# Nanobody mutations against a pyridoxamine 5'-phosphate oxidase family protein

Target, a pyridoxamine 5'-phosphate oxidase family protein from *Georgenia yuyongxinii* (possibly one domain): MSIKVEVAELGAAMAEHDFAYLLSPGQERPHVVALVPRLVGGELVLDSPGRSALALAGDHPAVTLVFPPRQASGFTLIVDGVVRAVDAESDSSGVPTLTVVPAHAILHRPAVRTS

Starting nanobody, numbered sequentially: QVQLVESGGGLVQAGGSLRLSCAASGFTGRINRMRWYRQAPGKEREWVAAIEVATGDTYYADSVKGRFTISRDNAKNTVYLQMNSLKPEDTAVYYCNVIVQSEEHGVETYWGQGTQVTVSA

All structures and outcomes here were predicted by modelling, and none was checked by experiment.

## p.Asn32Val

Given p.Asn32Val, the variant was expected to fall far short of the parent sequence (the best design so far) in binding the target. Asn32 in CDR1 had rested against target Val36. Valine offered a greasier partner, yet the complex could not be modelled reliably, perhaps because its branched, nonpolar side chain suited the loop poorly.

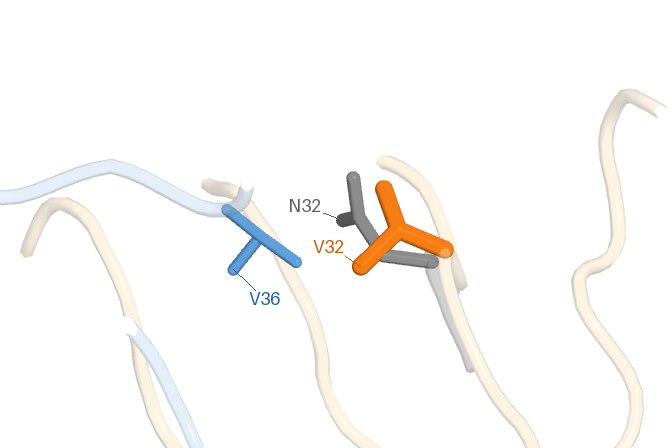
The p.Asn32Val site, with the old side chain in gray, the new in orange and target Val36 in blue. These views use one predicted model apiece and draw its polar contacts as dashes; the text follows the consensus of the predictions, so the two can differ.

## p.Ile99Thr

Following p.Ile99Thr, the predicted complex was far less stable, with no dependable binding orientation. Ile99 in CDR3 had lain against target Asp18 and Val36, and the smaller, polar threonine probably covered that patch inadequately.

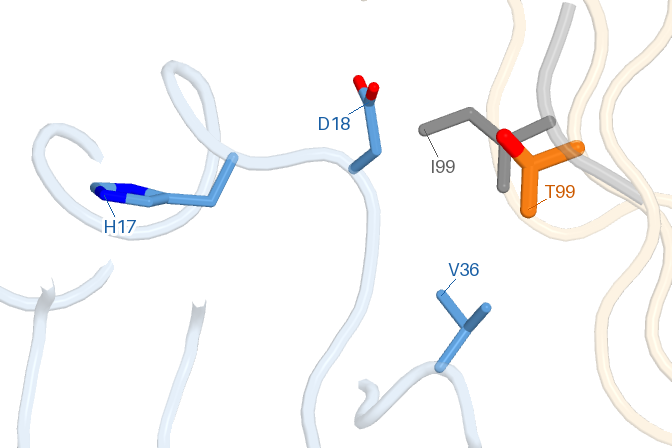
The p.Ile99Thr site with target His17, Asp18 and Val36.

## p.Arg33His

Judged against the parent sequence, the p.Arg33His variant's modelled hold was far looser, and its placement uncertain. Arg33 in CDR1 had hydrogen-bonded to the backbone of target Met14, His17 and Pro37. Histidine was presumably too short to bridge them and too small to compensate by packing.

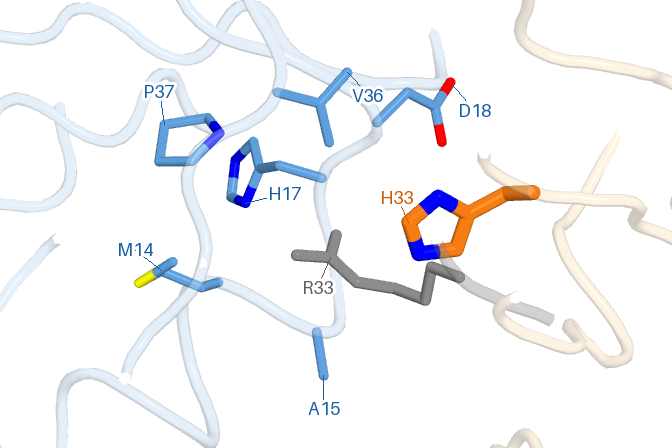
The p.Arg33His site with target Met14, His17 and Pro37.

## p.Arg35Lys

When p.Arg35Lys was set against the parent sequence, its predicted binding was about the same, and the mutation was not kept. At this CDR1 position, lysine preserved arginine's salt bridge to target Asp18 and its hydrogen bonds to the Ala15 and His17 backbone. It avoided the like charge of target Arg70, but binder Tyr37 lost its bond to the target Glu16 backbone, possibly cancelling any benefit.

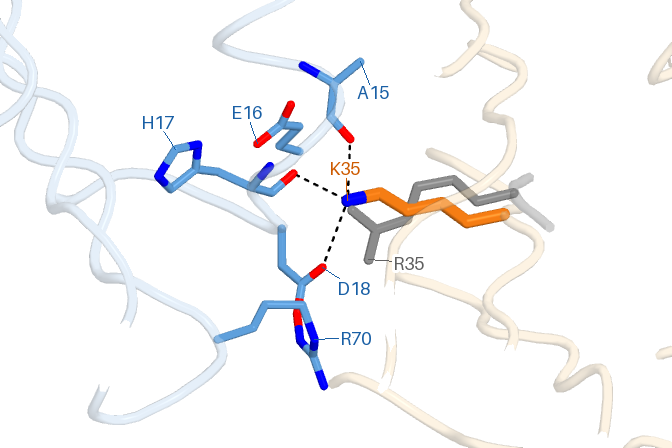
The p.Arg35Lys site with target Ala15, Glu16, His17, Asp18 and Arg70.

## p.Arg33Tyr

Given p.Arg33Tyr, the variant was expected to far surpass the parent sequence in binding, and it became the new parent. Tyrosine exchanged arginine's backbone hydrogen bonds for nonpolar contact with target Ala15 and Val36. Elsewhere, binder Glu44 gained a hydrogen bond to target Ser73, and binder Glu52 one to the target Leu39 backbone, suggesting that the whole nanobody sat better.

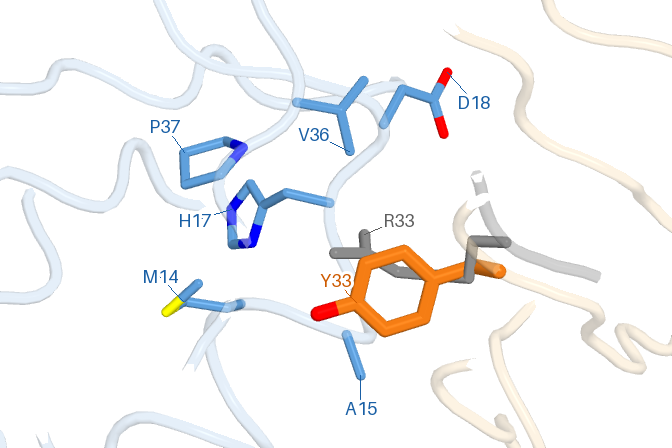
The p.Arg33Tyr site with target Met14, Ala15, His17, Val36 and Pro37.

## p.Asp57Val

Following p.Asp57Val, the computed complex was much less stable and had no well-defined arrangement. Asp57 in CDR2 had only grazed target Leu39, so its contacts did not explain the loss.

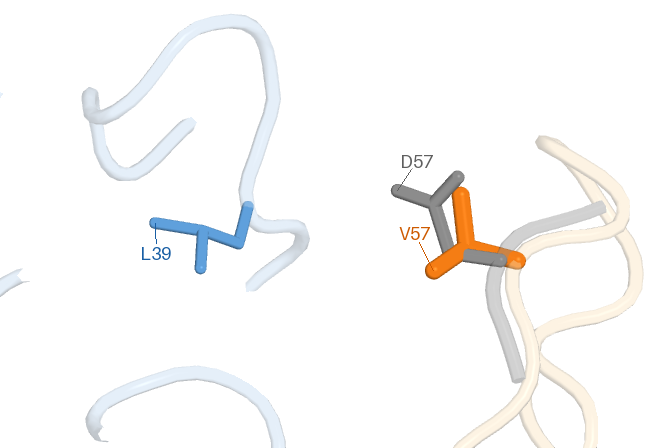
The p.Asp57Val site with target Leu39.

## p.Glu52Tyr

Relative to the parent sequence, the p.Glu52Tyr variant's predicted grip was far looser, and it could not be positioned reliably. Glu52 in CDR2 had leaned on target Arg38 while hydrogen-bonding to the Leu39 backbone. A bulky, rigid ring probably could not reproduce that fit against the strand.

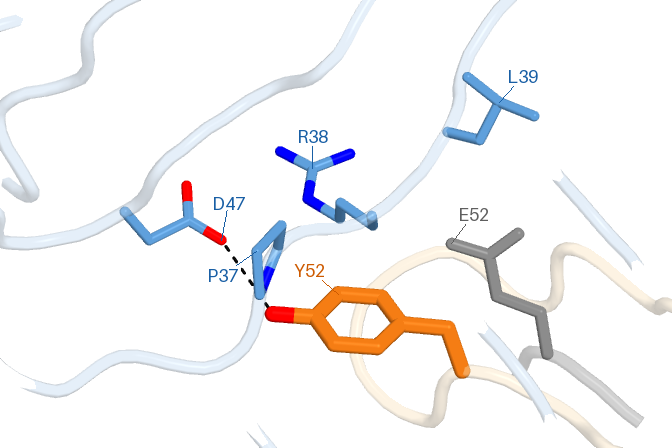
The p.Glu52Tyr site with target Arg38 and Leu39.

## p.Thr109Ala

Compared with the parent sequence, p.Thr109Ala gave inferior predicted binding. Thr109 in CDR3 had sat against target Asp18, which alanine scarcely reached. The lost contact plausibly accounted for the decline.

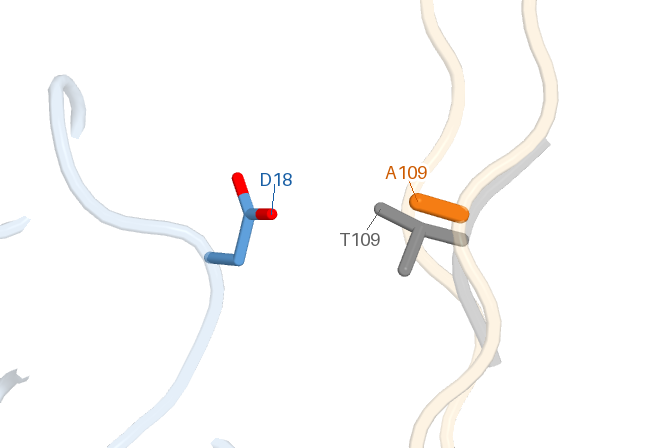
The p.Thr109Ala site with target Asp18.

## p.Tyr33Phe

Given p.Tyr33Phe, the variant was expected to bind far more weakly than the parent sequence, and no trustworthy complex emerged. Phenylalanine retained the ring that had met target Ala15 and Val36, lacking only the hydroxyl. That group therefore seemed important, although no hydrogen bond to the target explained why.

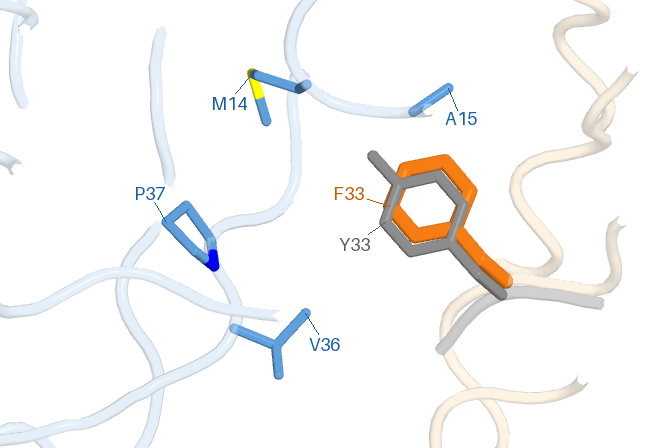
The p.Tyr33Phe site with target Met14, Ala15, Val36 and Pro37.

## p.Tyr33Gly

Following p.Tyr33Gly, the modelled complex was far less stable and its geometry unresolved. Glycine left no side chain to fill the space between target Ala15 and Val36, and may also have made CDR1 too flexible.

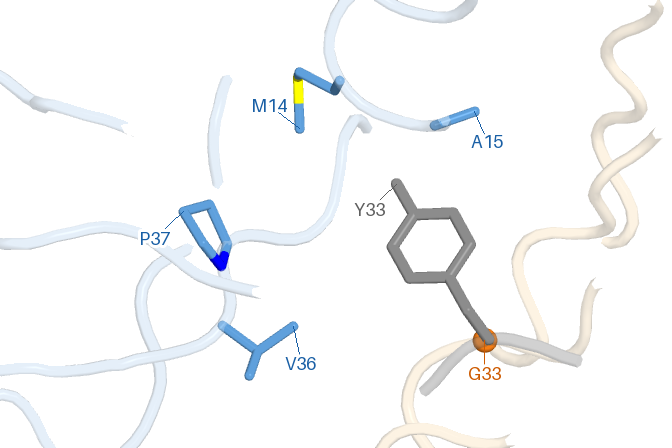
The p.Tyr33Gly site with target Met14, Ala15, Val36 and Pro37.

## p.Asp57Phe

Judged against the parent sequence, the p.Asp57Phe variant's computed hold was much looser, with no credible placement. Like valine, phenylalanine failed to exploit nearby target Leu39. Aspartate's marginal contact explained neither result, though its polarity may have supported the shape of CDR2.

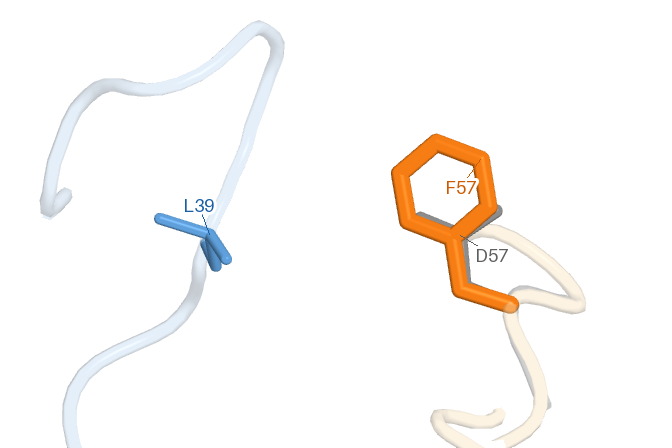
The p.Asp57Phe variant laid onto the earlier design's pose, with target Leu39.

## p.Glu103Ser

Set against the parent sequence, p.Glu103Ser was practically indistinguishable in predicted binding and was not adopted. Glu103 in CDR3 had hydrogen-bonded to target Ser48, whereas serine made no lasting contact. That bond appeared dispensable.

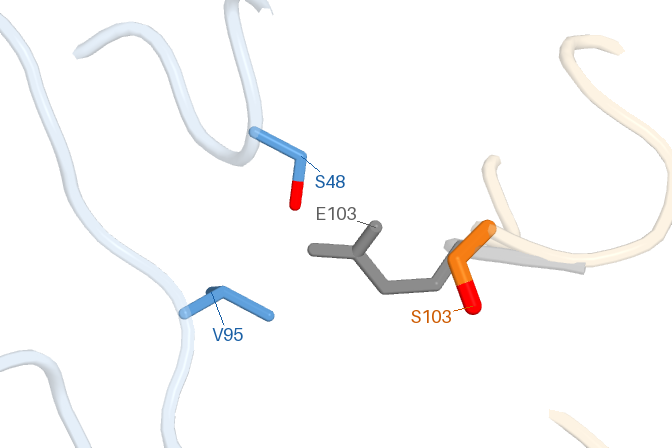
The p.Glu103Ser site with target Ser48 and Val95.

## p.Val107Ala

Given p.Val107Ala, the variant was expected to fall well below the parent sequence in binding, and its orientation was undetermined. Val107 in CDR3 had nestled against target Phe19, Leu35 and Val36. Trimming it to alanine probably left this hydrophobic patch underfilled.

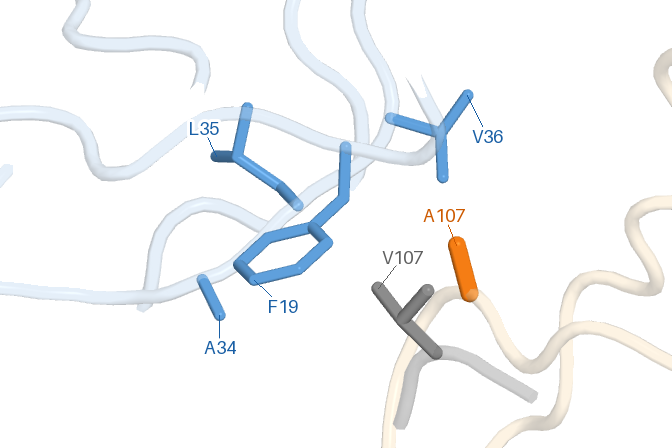
The p.Val107Ala variant laid onto the earlier design's pose, with target Phe19, Ala34, Leu35 and Val36.

## p.Glu103Asp

Following p.Glu103Asp, the predicted complex was less stable. The shorter aspartate only brushed target Ser48, losing the hydrogen bond. Since serine had lost it harmlessly, the cost may instead have come from an unpartnered charge held nearer the loop's backbone.

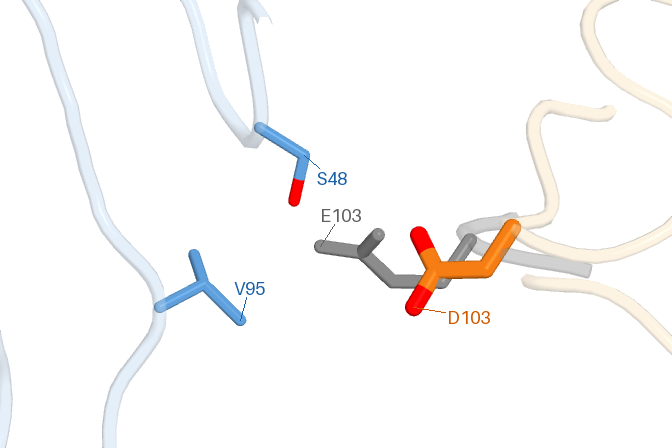
The p.Glu103Asp site with target Ser48 and Val95.

## p.Glu52Gln

Against the parent sequence, the p.Glu52Gln variant's modelled hold was firmer, so the mutation was carried forward alongside Tyr33. Glutamine kept both the contact with target Arg38 and the hydrogen bond to the Leu39 backbone, so contacts alone did not explain the gain. Glutamate had formed no salt bridge with Arg38, and a neutral amide of the same length may have been easier to bury.

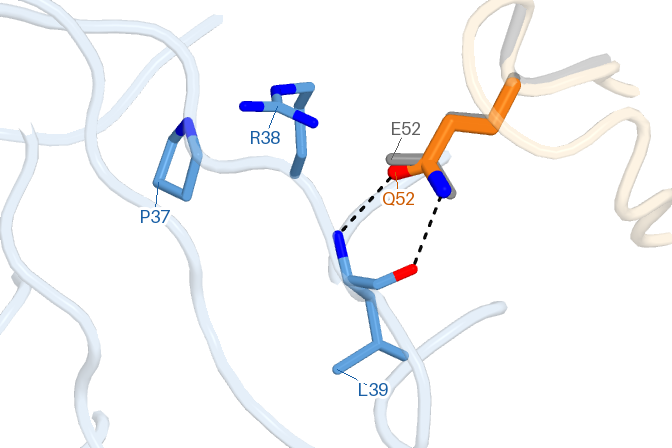
The p.Glu52Gln site with target Pro37, Arg38 and Leu39.

## p.Asn32Tyr

When p.Asn32Tyr was compared with the parent sequence, its predicted binding was superior, and it joined Tyr33 and Gln52 in the new parent. Tyrosine still met target Val36, but also lay against Arg38 and hydrogen-bonded to Asp47. A long ring with a polar tip apparently suited this mixed surface as valine had not, outweighing a hydrogen bond lost between binder Arg35 and the target Glu16 backbone.

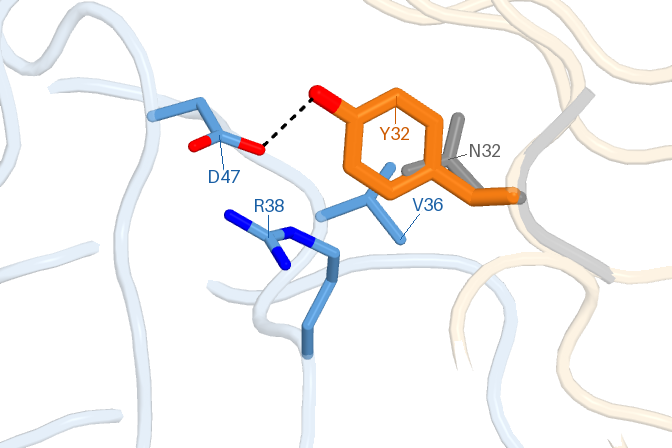
The p.Asn32Tyr site with target Val36, Arg38 and Asp47.

## p.Tyr33Phe with Tyr32 and Gln52 present

Given p.Tyr33Phe in this background, the variant was expected to fall short of the parent sequence in binding, though less drastically than before. Phenylalanine kept its contact with target Val36 but lost Ala15, while binder Gln52 gained contact with target Leu39. The hydroxyl may have helped seat the ring, with the improved surroundings cushioning its removal.

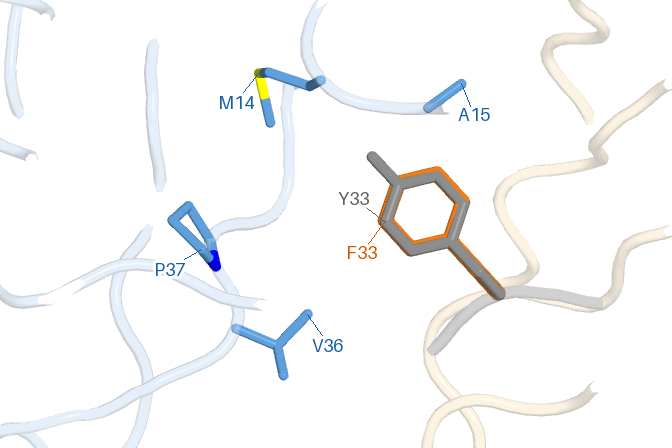
The p.Tyr33Phe site with target Met14, Ala15, Val36 and Pro37.

## p.Ala50Val

Following p.Ala50Val, the computed complex was less stable. Valine at this CDR2 position pressed against target Ala15, which alanine had only skimmed, and binder Tyr33 gained a hydrogen bond to the target Pro37 backbone. However, Tyr33 lost contact with Ala15, and binder Arg35 and Tyr37 lost their bonds to the backbone of target Ala15 and Glu16, respectively. The extra bulk seemed to push the target helix away from its other partners.

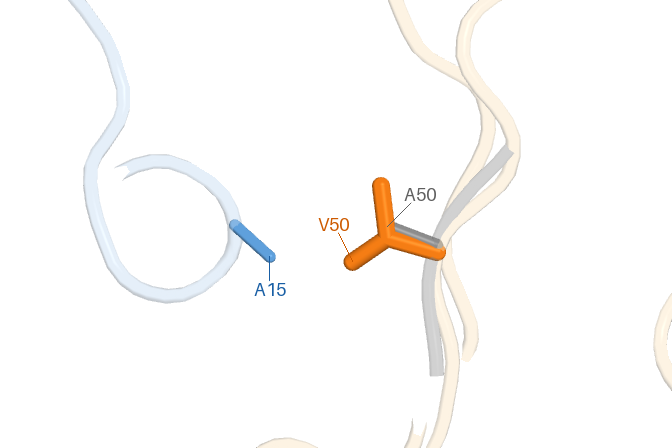
The p.Ala50Val site with target Ala15.

## The resulting design and the target's preferences

The best design was p.Asn32Tyr/p.Arg33Tyr/p.Glu52Gln. It had a confidently modelled interface and was predicted to bind far better than the starting nanobody.

Its sequence: QVQLVESGGGLVQAGGSLRLSCAASGFTGRIYYMRWYRQAPGKEREWVAAIQVATGDTYYADSVKGRFTISRDNAKNTVYLQMNSLKPEDTAVYYCNVIVQSEEHGVETYWGQGTQVTVSA

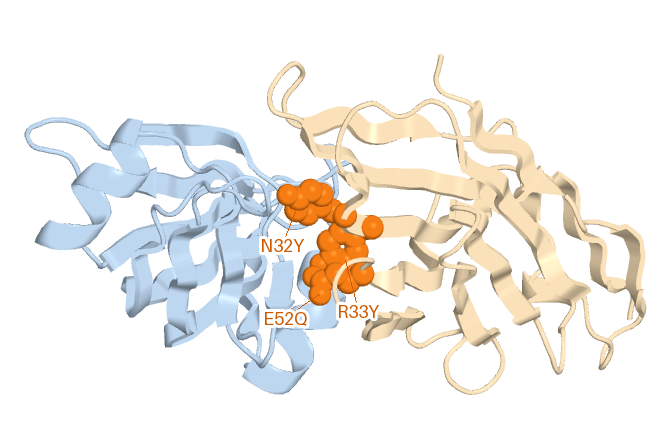
The whole final complex, with the target in pale blue, the binder in pale orange and the side chains of p.Asn32Tyr/p.Arg33Tyr/p.Glu52Gln as orange spheres.

The predictions favored covering target Val36 and its neighbors with binder Tyr32, Tyr33, Ile99 and Val107. Tyrosine outdid every alternative tried at 33, and at 32 it also reached target Arg38 and Asp47. Positions 99 and 107 appeared to need full-sized branched hydrophobic side chains.

Around that core, the models favored arginine or lysine at binder 35 to pair with target Asp18, threonine at 109 beside the same residue, and glutamine at 52 against the target Leu39 backbone. Binder Tyr37, Trp47 and Tyr59 lined the target helix, Gln101 bonded to the backbone of target Val36 and Asp47, and Arg30 paired with Asp47, but these positions were never varied.

The predictions argued against shrinking the core side chains or dropping the Tyr33 hydroxyl. They also disfavored valine at binder 32 or 50, tyrosine at 52, aspartate at 103, and hydrophobic replacements for Asp57, however little it touched the target.